# Nanobody substitutions against a Corynebacterium protein

The target was the methylated-DNA-[protein]-cysteine S-methyltransferase DNA binding domain-containing protein from Corynebacterium.

Target sequence: MSESPLVKRVLAVVAVIPPGNVTSYGEVAKVAGCGARNVGTVLKRHGAGTAWWRVVRADGTSHDPVRAADYWDREAIAHAGGRVKMHEHGIDTRELQELME

Starting nanobody, numbered sequentially along the chain: DVQLVESGGGLVQPGGSLRLSCAASGFTISSVFTGWFRQAPGKEREFIGGIIGIRGFTYYAVSVKGRFTISRDNSKNTLYLQMNSLRPEDTAVYYCAAELYGGDEDGAPVLYWGQGTLVTVSS

A model of the two together, with the target as the first chain:
């Protein structure tokens, strides 16, 4: 299902992450009303053309760290060793919910 | 051509105020993310805040929340940063940025930058 309600909800949450910031799969999942694995699957299948690099694992790592690093650099997202500095750039579920409103 | 031109930087005393402008051309600011970053000497560029989409929702970094206000004038296609209660640690080059589609071969959004304007907060 290419346009399921779940896909639309996940992509809508990703779309509100401001440039220069990141969040985790778990935080997106909480806002979208699904599991973190669902978020990962949605981004794998439908993430092209989106700001997928703004969604990372809780430890700041990406599923595609080489490509993500190029995008992180473009937006001044600090990272080292394939890992975003989550203290500086991470936003949580509450912040995401405010951005959705 | 996409262009962002910052202005309004200068020297200001601690506790003072300054208003920066960012004139945009080549796109309409009302429907995209636009925002402000800064870079102090020897440091990485830091997100300050932005204004998002048609609704104009604003979001601020913790370090400036309550002191800085972002606004825009869609009729002038211009983004503003009002800085109050300035501190020496606010000394930096301030950059305007806009997120646009169409510049990436995979269709992802691309963040475009202005040239920057220097703000110095000093006694």
């Amino acid at each position: 299902m290419s346009e399921s309600p779940l896909v639309k909800r996940v992509l809508a949450v990703v779309a509100v992450i401001p440039p220069g910031n990141v969040t985790s799969y778990g935080e997106v999942a909480k806002v979208a009303g699904c599991g973190a694995r669902n978020v990962g699957t949605v981004l794998k299948r439908h993430g092209a053309g989106t700001a997928w690099w703004r969604v990372v694992r809780a430890d700041g790592t990406s599923h595609d760290p080489v490509r993500a690093a190029d995008y992180w650099d473009r937006e001044a997202i600090a990272h080292a060793g394939g890992r975003v500095k989550m203290h500086e750039h991470g936003i949580d579920t509450r912040e995401l919910q405010e951005l959705m409103e | 051509d996409v262009q962002l031109v910052e202005s309004g930087g200068g020297l200001v005393q601690p506790g003072g105020s300054l208003r920066l402008s960012c004139a945009a051309s080549g796109f309409t600011i009302s429907s995209v993310f636009t925002g402000w970053f800064r870079q102090a000497p020897g440091k990485e560029r830091e997100f300050i805040g932005g204004i998002i989409g048609i609704r104009g929702f604003t979001y601020y970094a913790v370090s400036v929340k309550g002191r800085f206000t972002i606004s825009r004038d869609n009729s002038k296609n211009t983004l503003y940063l009002q800085m109050n209660s300035l501190r020496p640690e606010d000394t930096a080059v301030y950059y305007c940025a806009a997120e646009l589609y169409g510049g990436d071969e995979d269709g992802a959004p691309v963040l475009y930058w202005g040239q920057g304007t220097l703000v110095t907060v000093s006694s």

All structures and effects on binding were computed, and none was tested by experiment.

## F33W+D106G

The first candidate, F33W+D106G, came out behind the starting design in the prediction. Tryptophan rested on target P19 just as phenylalanine had, so the larger ring found no new partner. Glycine gave up the aspartate's salt bridge to target R67, and binder F37 and Y59 also lost some packing. Either substitution could have been responsible.

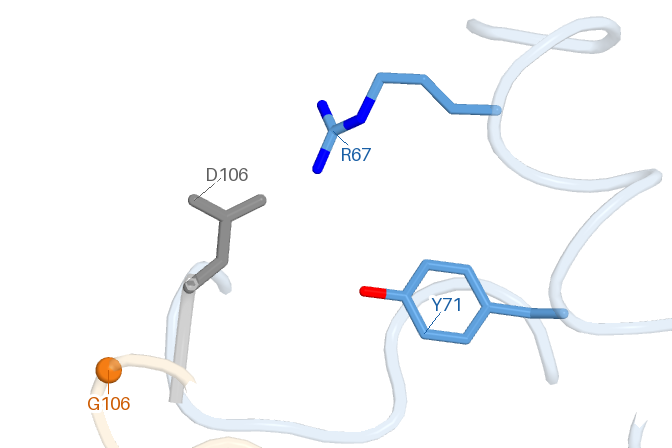
D106G near target R67 and Y71, with the old side chain in gray, the new residue in orange and the target's residues in blue. The close-ups each come from a single predicted structure, whose polar contacts are dashed; a bond that most other predictions lack is treated as absent in the text.

## A108L+P109K

A108L+P109K was a far poorer predicted binder than the start. Binder A108 had sat against target W53 and Y71, and P109 against target T50, A51 and W53. The candidate could not be placed reliably, so its contacts were unknown. Two longer side chains, one charged, may have been too much for this largely nonpolar patch.

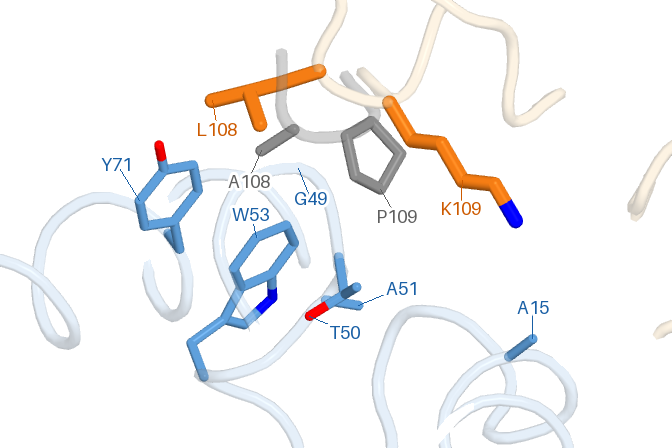
A108L+P109K beside target T50, A51, W53 and Y71.

## R55G+A108P

With R55G+A108P, the prediction again favored the start. Glycine removed the arginine's glancing contact with target E101, while proline kept the alanine's partners, target W53 and Y71. Packing elsewhere was both gained and lost, and the contacts offered no clear explanation.

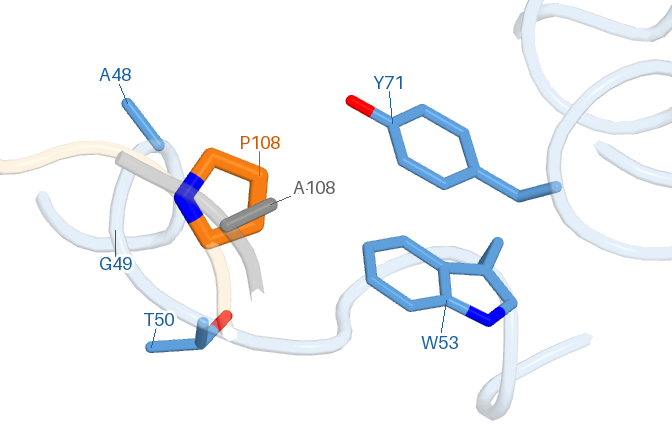
A108P with target G49, W53 and Y71.

## F57K+A108P

F57K+A108P came out ahead in the prediction and became the working design. Lysine preserved the phenylalanine's packing against target E98 and L99 and added a hydrogen bond to the E98 backbone, as a long carbon chain with a polar tip can. Binder R55 gained a hydrogen bond to the backbone of target M100, although binder D104 and D106 lost their salt bridges.

Proline again met target W53 and Y71 and may have stiffened CDR3. Since it had also appeared in a losing pair, its partner seemed to matter, but neither substitution was tried alone.

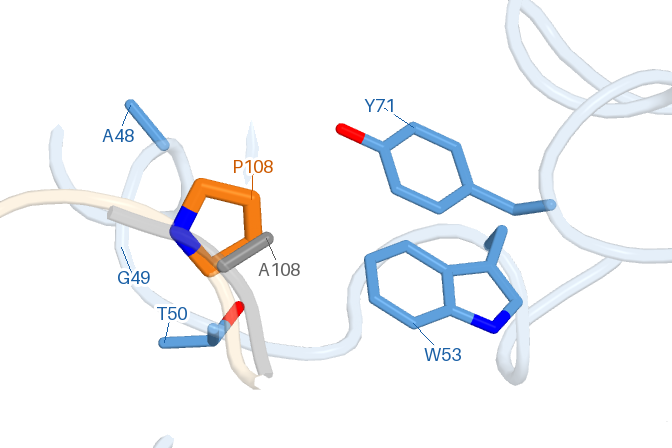
A108P among target A48, G49, T50, W53 and Y71.

## F33L+I52V

F33L+I52V was a poorer predicted binder than the new working design. Binder F33 had covered target P18 and P19, whereas leucine reached only P19. Valine also left P18, meeting target V16 and L99 instead. Aromatic rings stack well against proline, so thinner coverage of this proline pair was a plausible cost.

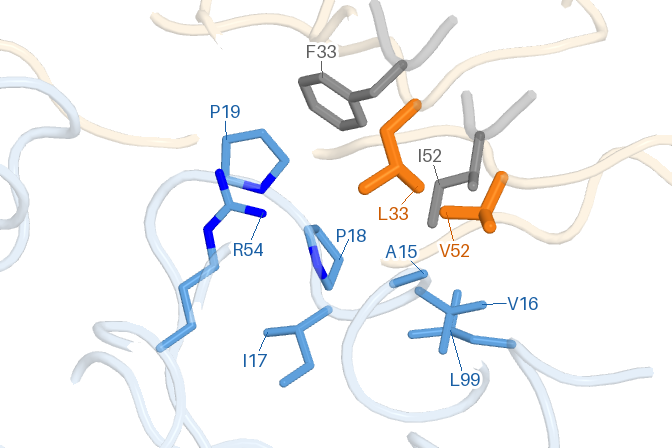
F33L+I52V around target V16, P18, P19 and L99.

## P108E+L111F

The prediction put P108E+L111F far behind. Binder P108 had lain against target W53 and Y71, and L111 against target P19 and E75. No trustworthy arrangement emerged for the candidate. A charge beside the aromatic rings or added bulk at position 111 might have interfered, but that remained conjecture.

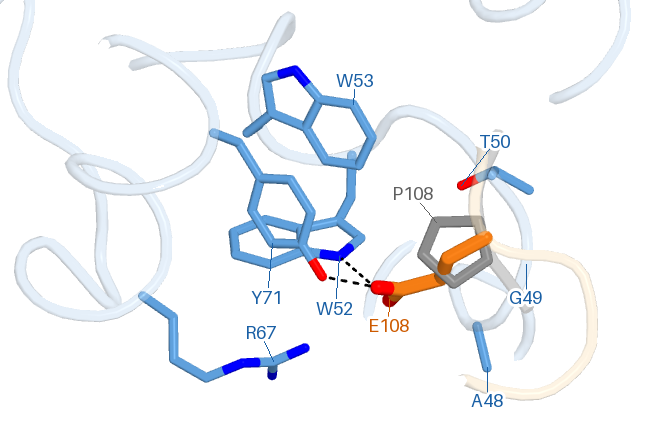
P108E near target W53, R67 and Y71.

## R55F+E99Q

R55F+E99Q gave a poorer predicted binder. Phenylalanine lost the arginine's hydrogen bond to the backbone of target M100 and found no lasting contact. Glutamine stayed on target P19 and removed a like-charge pairing with target E75, but reduced the salt bridge with target R54 to a hydrogen bond. Any relief from repulsion apparently failed to cover the two losses.

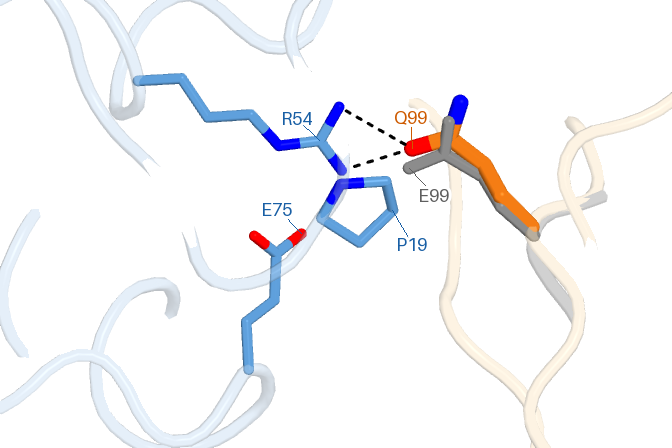
E99Q with target P19, R54 and E75.

## F33M+P109L

F33M+P109L fell far behind in the prediction. Methionine spread across target V16 through P19, and leucine retained the proline's partners, target T50, A51 and W53. However, neighboring binder P108 lost its contact with W53. Touching more residues was not enough, perhaps because replacing the rigid proline altered how CDR3 sat.

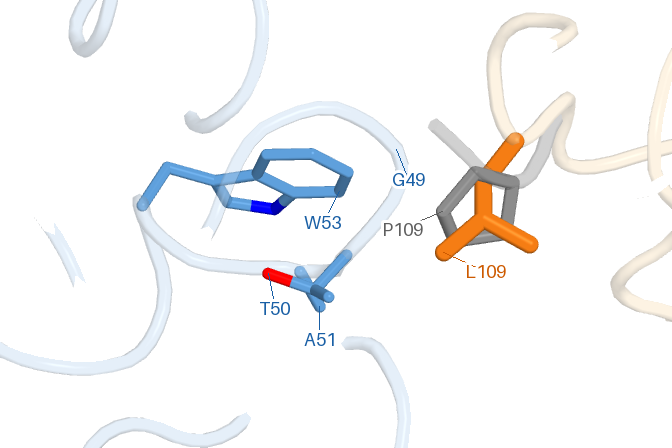
P109L beside target G49, T50, A51 and W53.

## Y59Q+P109Y

Y59Q+P109Y was also a much poorer predicted binder. Glutamine kept the hydrogen bond to target E95 but lost the tyrosine's packing against target I91 and E95. At position 109, tyrosine merely grazed target G49 and W53, where proline had nestled against T50, A51 and W53. Two separate parts of the interface thus appeared to loosen together.

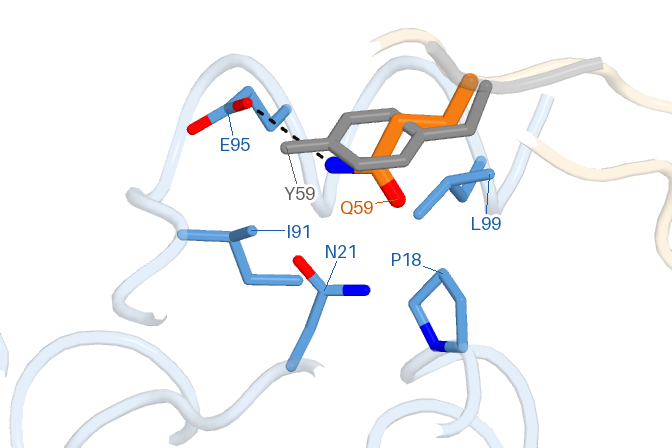
Y59Q with target P18, I91, E95 and L99.

## R55Y+E99T

R55Y+E99T came out far behind in the prediction, and its position on the target was uncertain. Binder R55 had bonded to the backbone of target M100, and binder E99 had paired with target R54. Short, neutral threonine could not reproduce that salt bridge, which may have contributed.

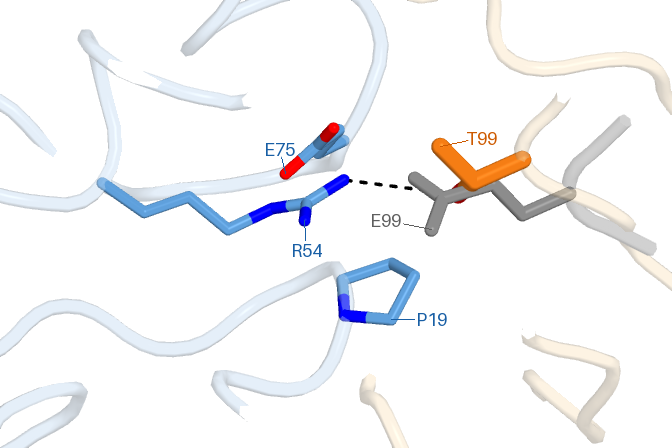
E99T near target P19, R54 and E75.

## F33M+P108L

The next candidate, F33M+P108L, was a far poorer predicted binder. Methionine reached target V16 and I17 and kept P19, but left P18. Leucine added target G49 and T50 to the proline's contacts, while binder P109 lost T50 and binder F37 lost P19. The new packing seemed to come at its neighbors' expense.

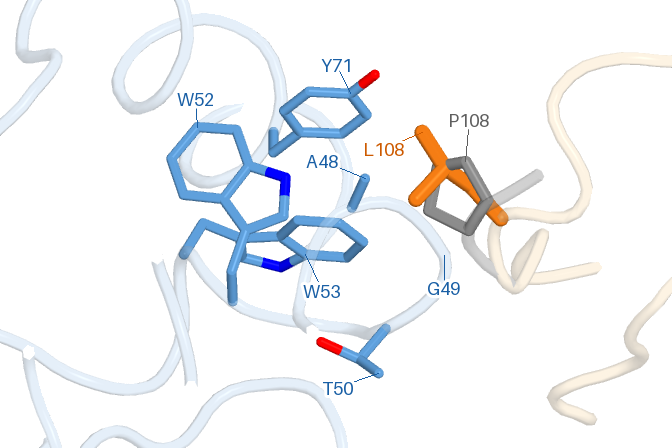
P108L among target G49, T50, W53 and Y71.

## F33M+P109M

F33M+P109M trailed the working design by a wide margin in the prediction. Flexible chains replaced both the ring on target P18 and P19 and the ring on target T50, A51 and W53. Losing those fixed shapes could have mattered, but there was no dependable model of the complex to inspect.

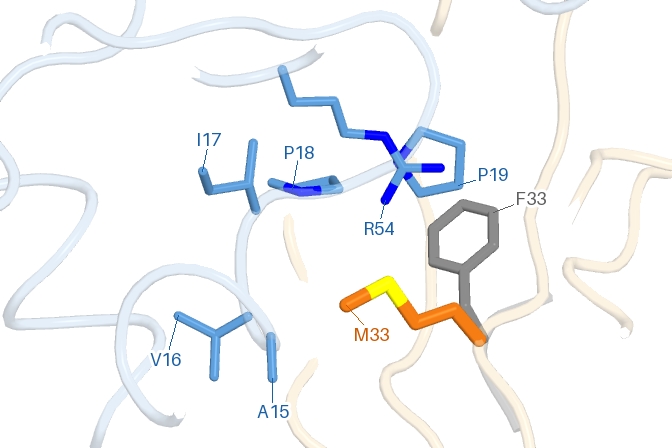
F33M near target V16, I17, P18 and P19.

## F33Y+D106G

F33Y+D106G was a better predicted binder, and both substitutions joined the working design. Tyrosine kept an aromatic face on target P18 and P19. Glycine only brushed target G49, as the aspartate had, and binder W113 lost its hydrogen bond to the backbone of target R74. These contacts did not explain the gain. D106G may, however, have cost less than in the first candidate, because the salt bridge to target R67 was already gone.

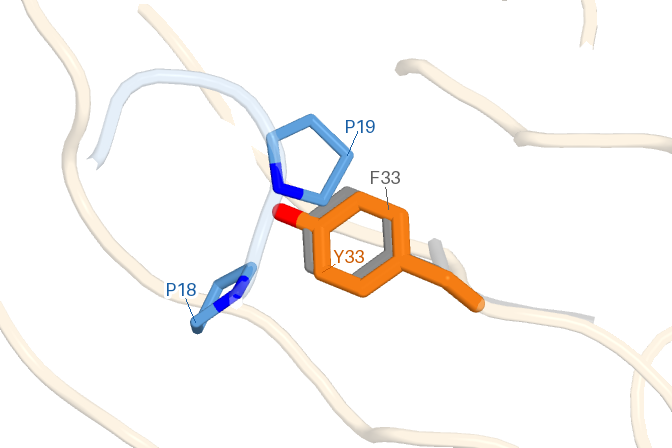
F33Y beside target P18 and P19.

## Y59V+P108N

Against this updated working design, Y59V+P108N came out behind in the prediction. Valine held on to target P18 and L99 but no longer reached I91 or E95. Asparagine kept the proline's packing and added hydrogen bonds to target Y71 and the backbone of target G49. Those bonds apparently could not make up for removing the tyrosine and proline.

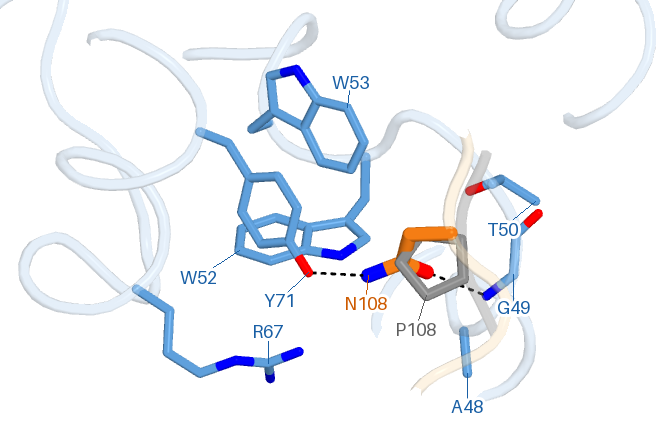
P108N with target G49, W53 and Y71.

## K57N+E99N

K57N+E99N produced a much poorer predicted binder, with no reliable placement on the target. Binder K57 had bonded to the backbone of target E98, and binder E99 had formed the salt bridge to target R54. Each substitution shortened a side chain and removed its charge, so lost reach and lost attraction were both possible causes.

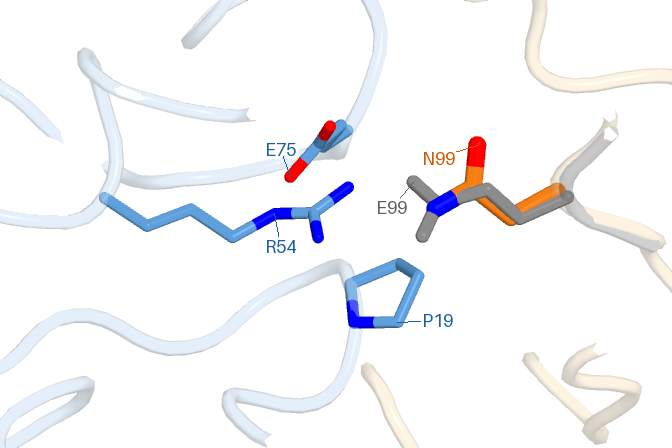
E99N laid onto the working design's pose, near target P19, R54 and E75.

## Y59M+P108H

The prediction placed Y59M+P108H behind the working design. Methionine preserved nonpolar contacts with target P18, I91 and L99, but lost both the packing and the hydrogen bond at E95. Histidine stayed on target W53 and Y71 and added G49, and binder W113 regained its backbone bond to target R74. Losing the tyrosine hydroxyl or the proline's rigidity may have outweighed these additions.

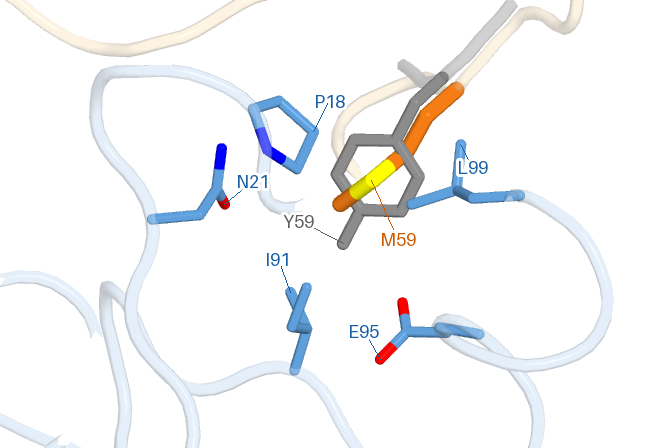
Y59M among target P18, I91, E95 and L99.

## R55Y+K57T

R55Y+K57T was a poorer predicted binder. Tyrosine made no persistent contact where arginine had met target M100 and E101, and threonine retained only the lysine's packing on target L99. The hydrogen bonds to the backbone of target E98 and M100 both disappeared, suggesting a looser hold on the end of the target chain.

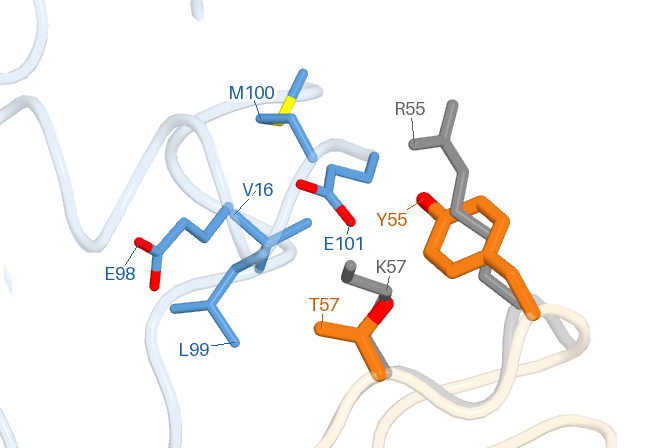
R55Y+K57T beside target E98, L99, M100 and E101.

## R55L+P108F

R55L+P108F finished behind in the prediction. Leucine, whose side chain cannot form hydrogen bonds, lost the link to target M100 and only skimmed E101. Phenylalanine left the proline's site on target W53 and Y71 for A48, G49 and W52, possibly because it was too large. Binder E105 gained a salt bridge to target R74, but binder F37 and Y59 each lost packing.

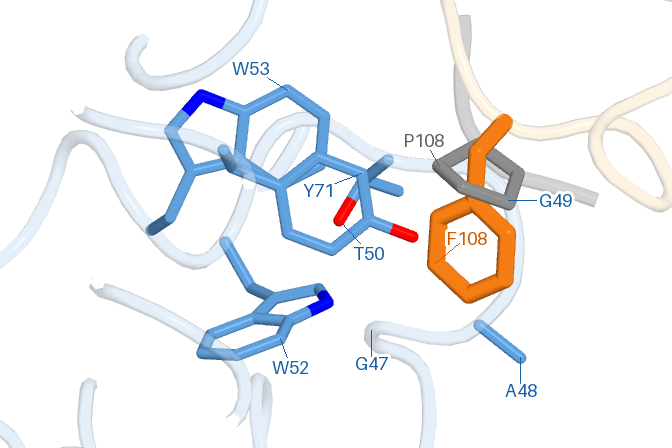
P108F with target A48, G49, W52, W53 and Y71.

## Y33W+R55N

Y33W+R55N came out ahead in the prediction and was carried forward. Tryptophan covered target P18 and P19 as tyrosine had. Asparagine traded the arginine's contacts with target M100 and E101 for a hydrogen bond to the backbone of target L99, and binder I52 gained packing on target V16. The broader ring or the shorter polar link could have helped, but their effects were not separated.

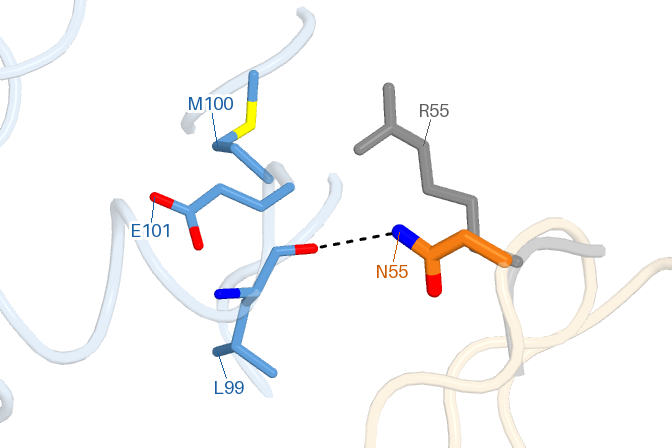
R55N beside target L99, M100 and E101.

## F33W+R55N+F57K+D106G+A108P

That last working design was the best overall and a far better predicted binder than the start, with a confidently modeled interface. It included F33W+D106G, the very pair that had first come out behind, so the value of a substitution appeared to depend on its surroundings.

Final sequence: DVQLVESGGGLVQPGGSLRLSCAASGFTISSVWTGWFRQAPGKEREFIGGIIGINGKTYYAVSVKGRFTISRDNSKNTLYLQMNSLRPEDTAVYYCAAELYGGDEGGPPVLYWGQGTLVTVSS

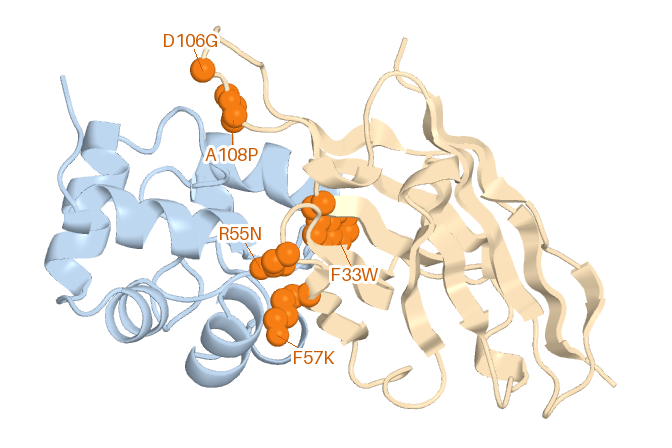
The whole final complex, with the target in pale blue, the binder in pale orange and the side chains that differ from the start as orange spheres.

## What the predictions favored

The predictions favored aromatic coverage of target P18 and P19. Binder position 33 carried phenylalanine, tyrosine or tryptophan in every working design, supported by binder F37, F47 and L111, while every candidate with leucine or methionine there fell behind. At binder position 59, only tyrosine combined packing on target P18 and I91 with a hydrogen bond to E95.

Around target W53, they favored compact, rigid prolines at binder positions 108 and 109. Every candidate that replaced P109 fell far behind, and none with a larger residue at 108 came out ahead. They also favored glutamate at binder position 99, paired with target R54 despite the nearby target E75.

Near the end of the target chain, they favored polar side chains: at binder position 55, asparagine or arginine bonded to the target backbone, and at 57, lysine, which in the final model lay against target L99 and E101 without its earlier hydrogen bond. The starting salt bridges from binder D104 and D106 appeared dispensable.

Because substitutions always came in pairs, these preferences remained inferences. Taken together, the predictions argued against removing the rings at binder positions 33 and 59, adding bulk at 108 or 109, neutralizing 99, or putting a hydrophobic side chain at 55.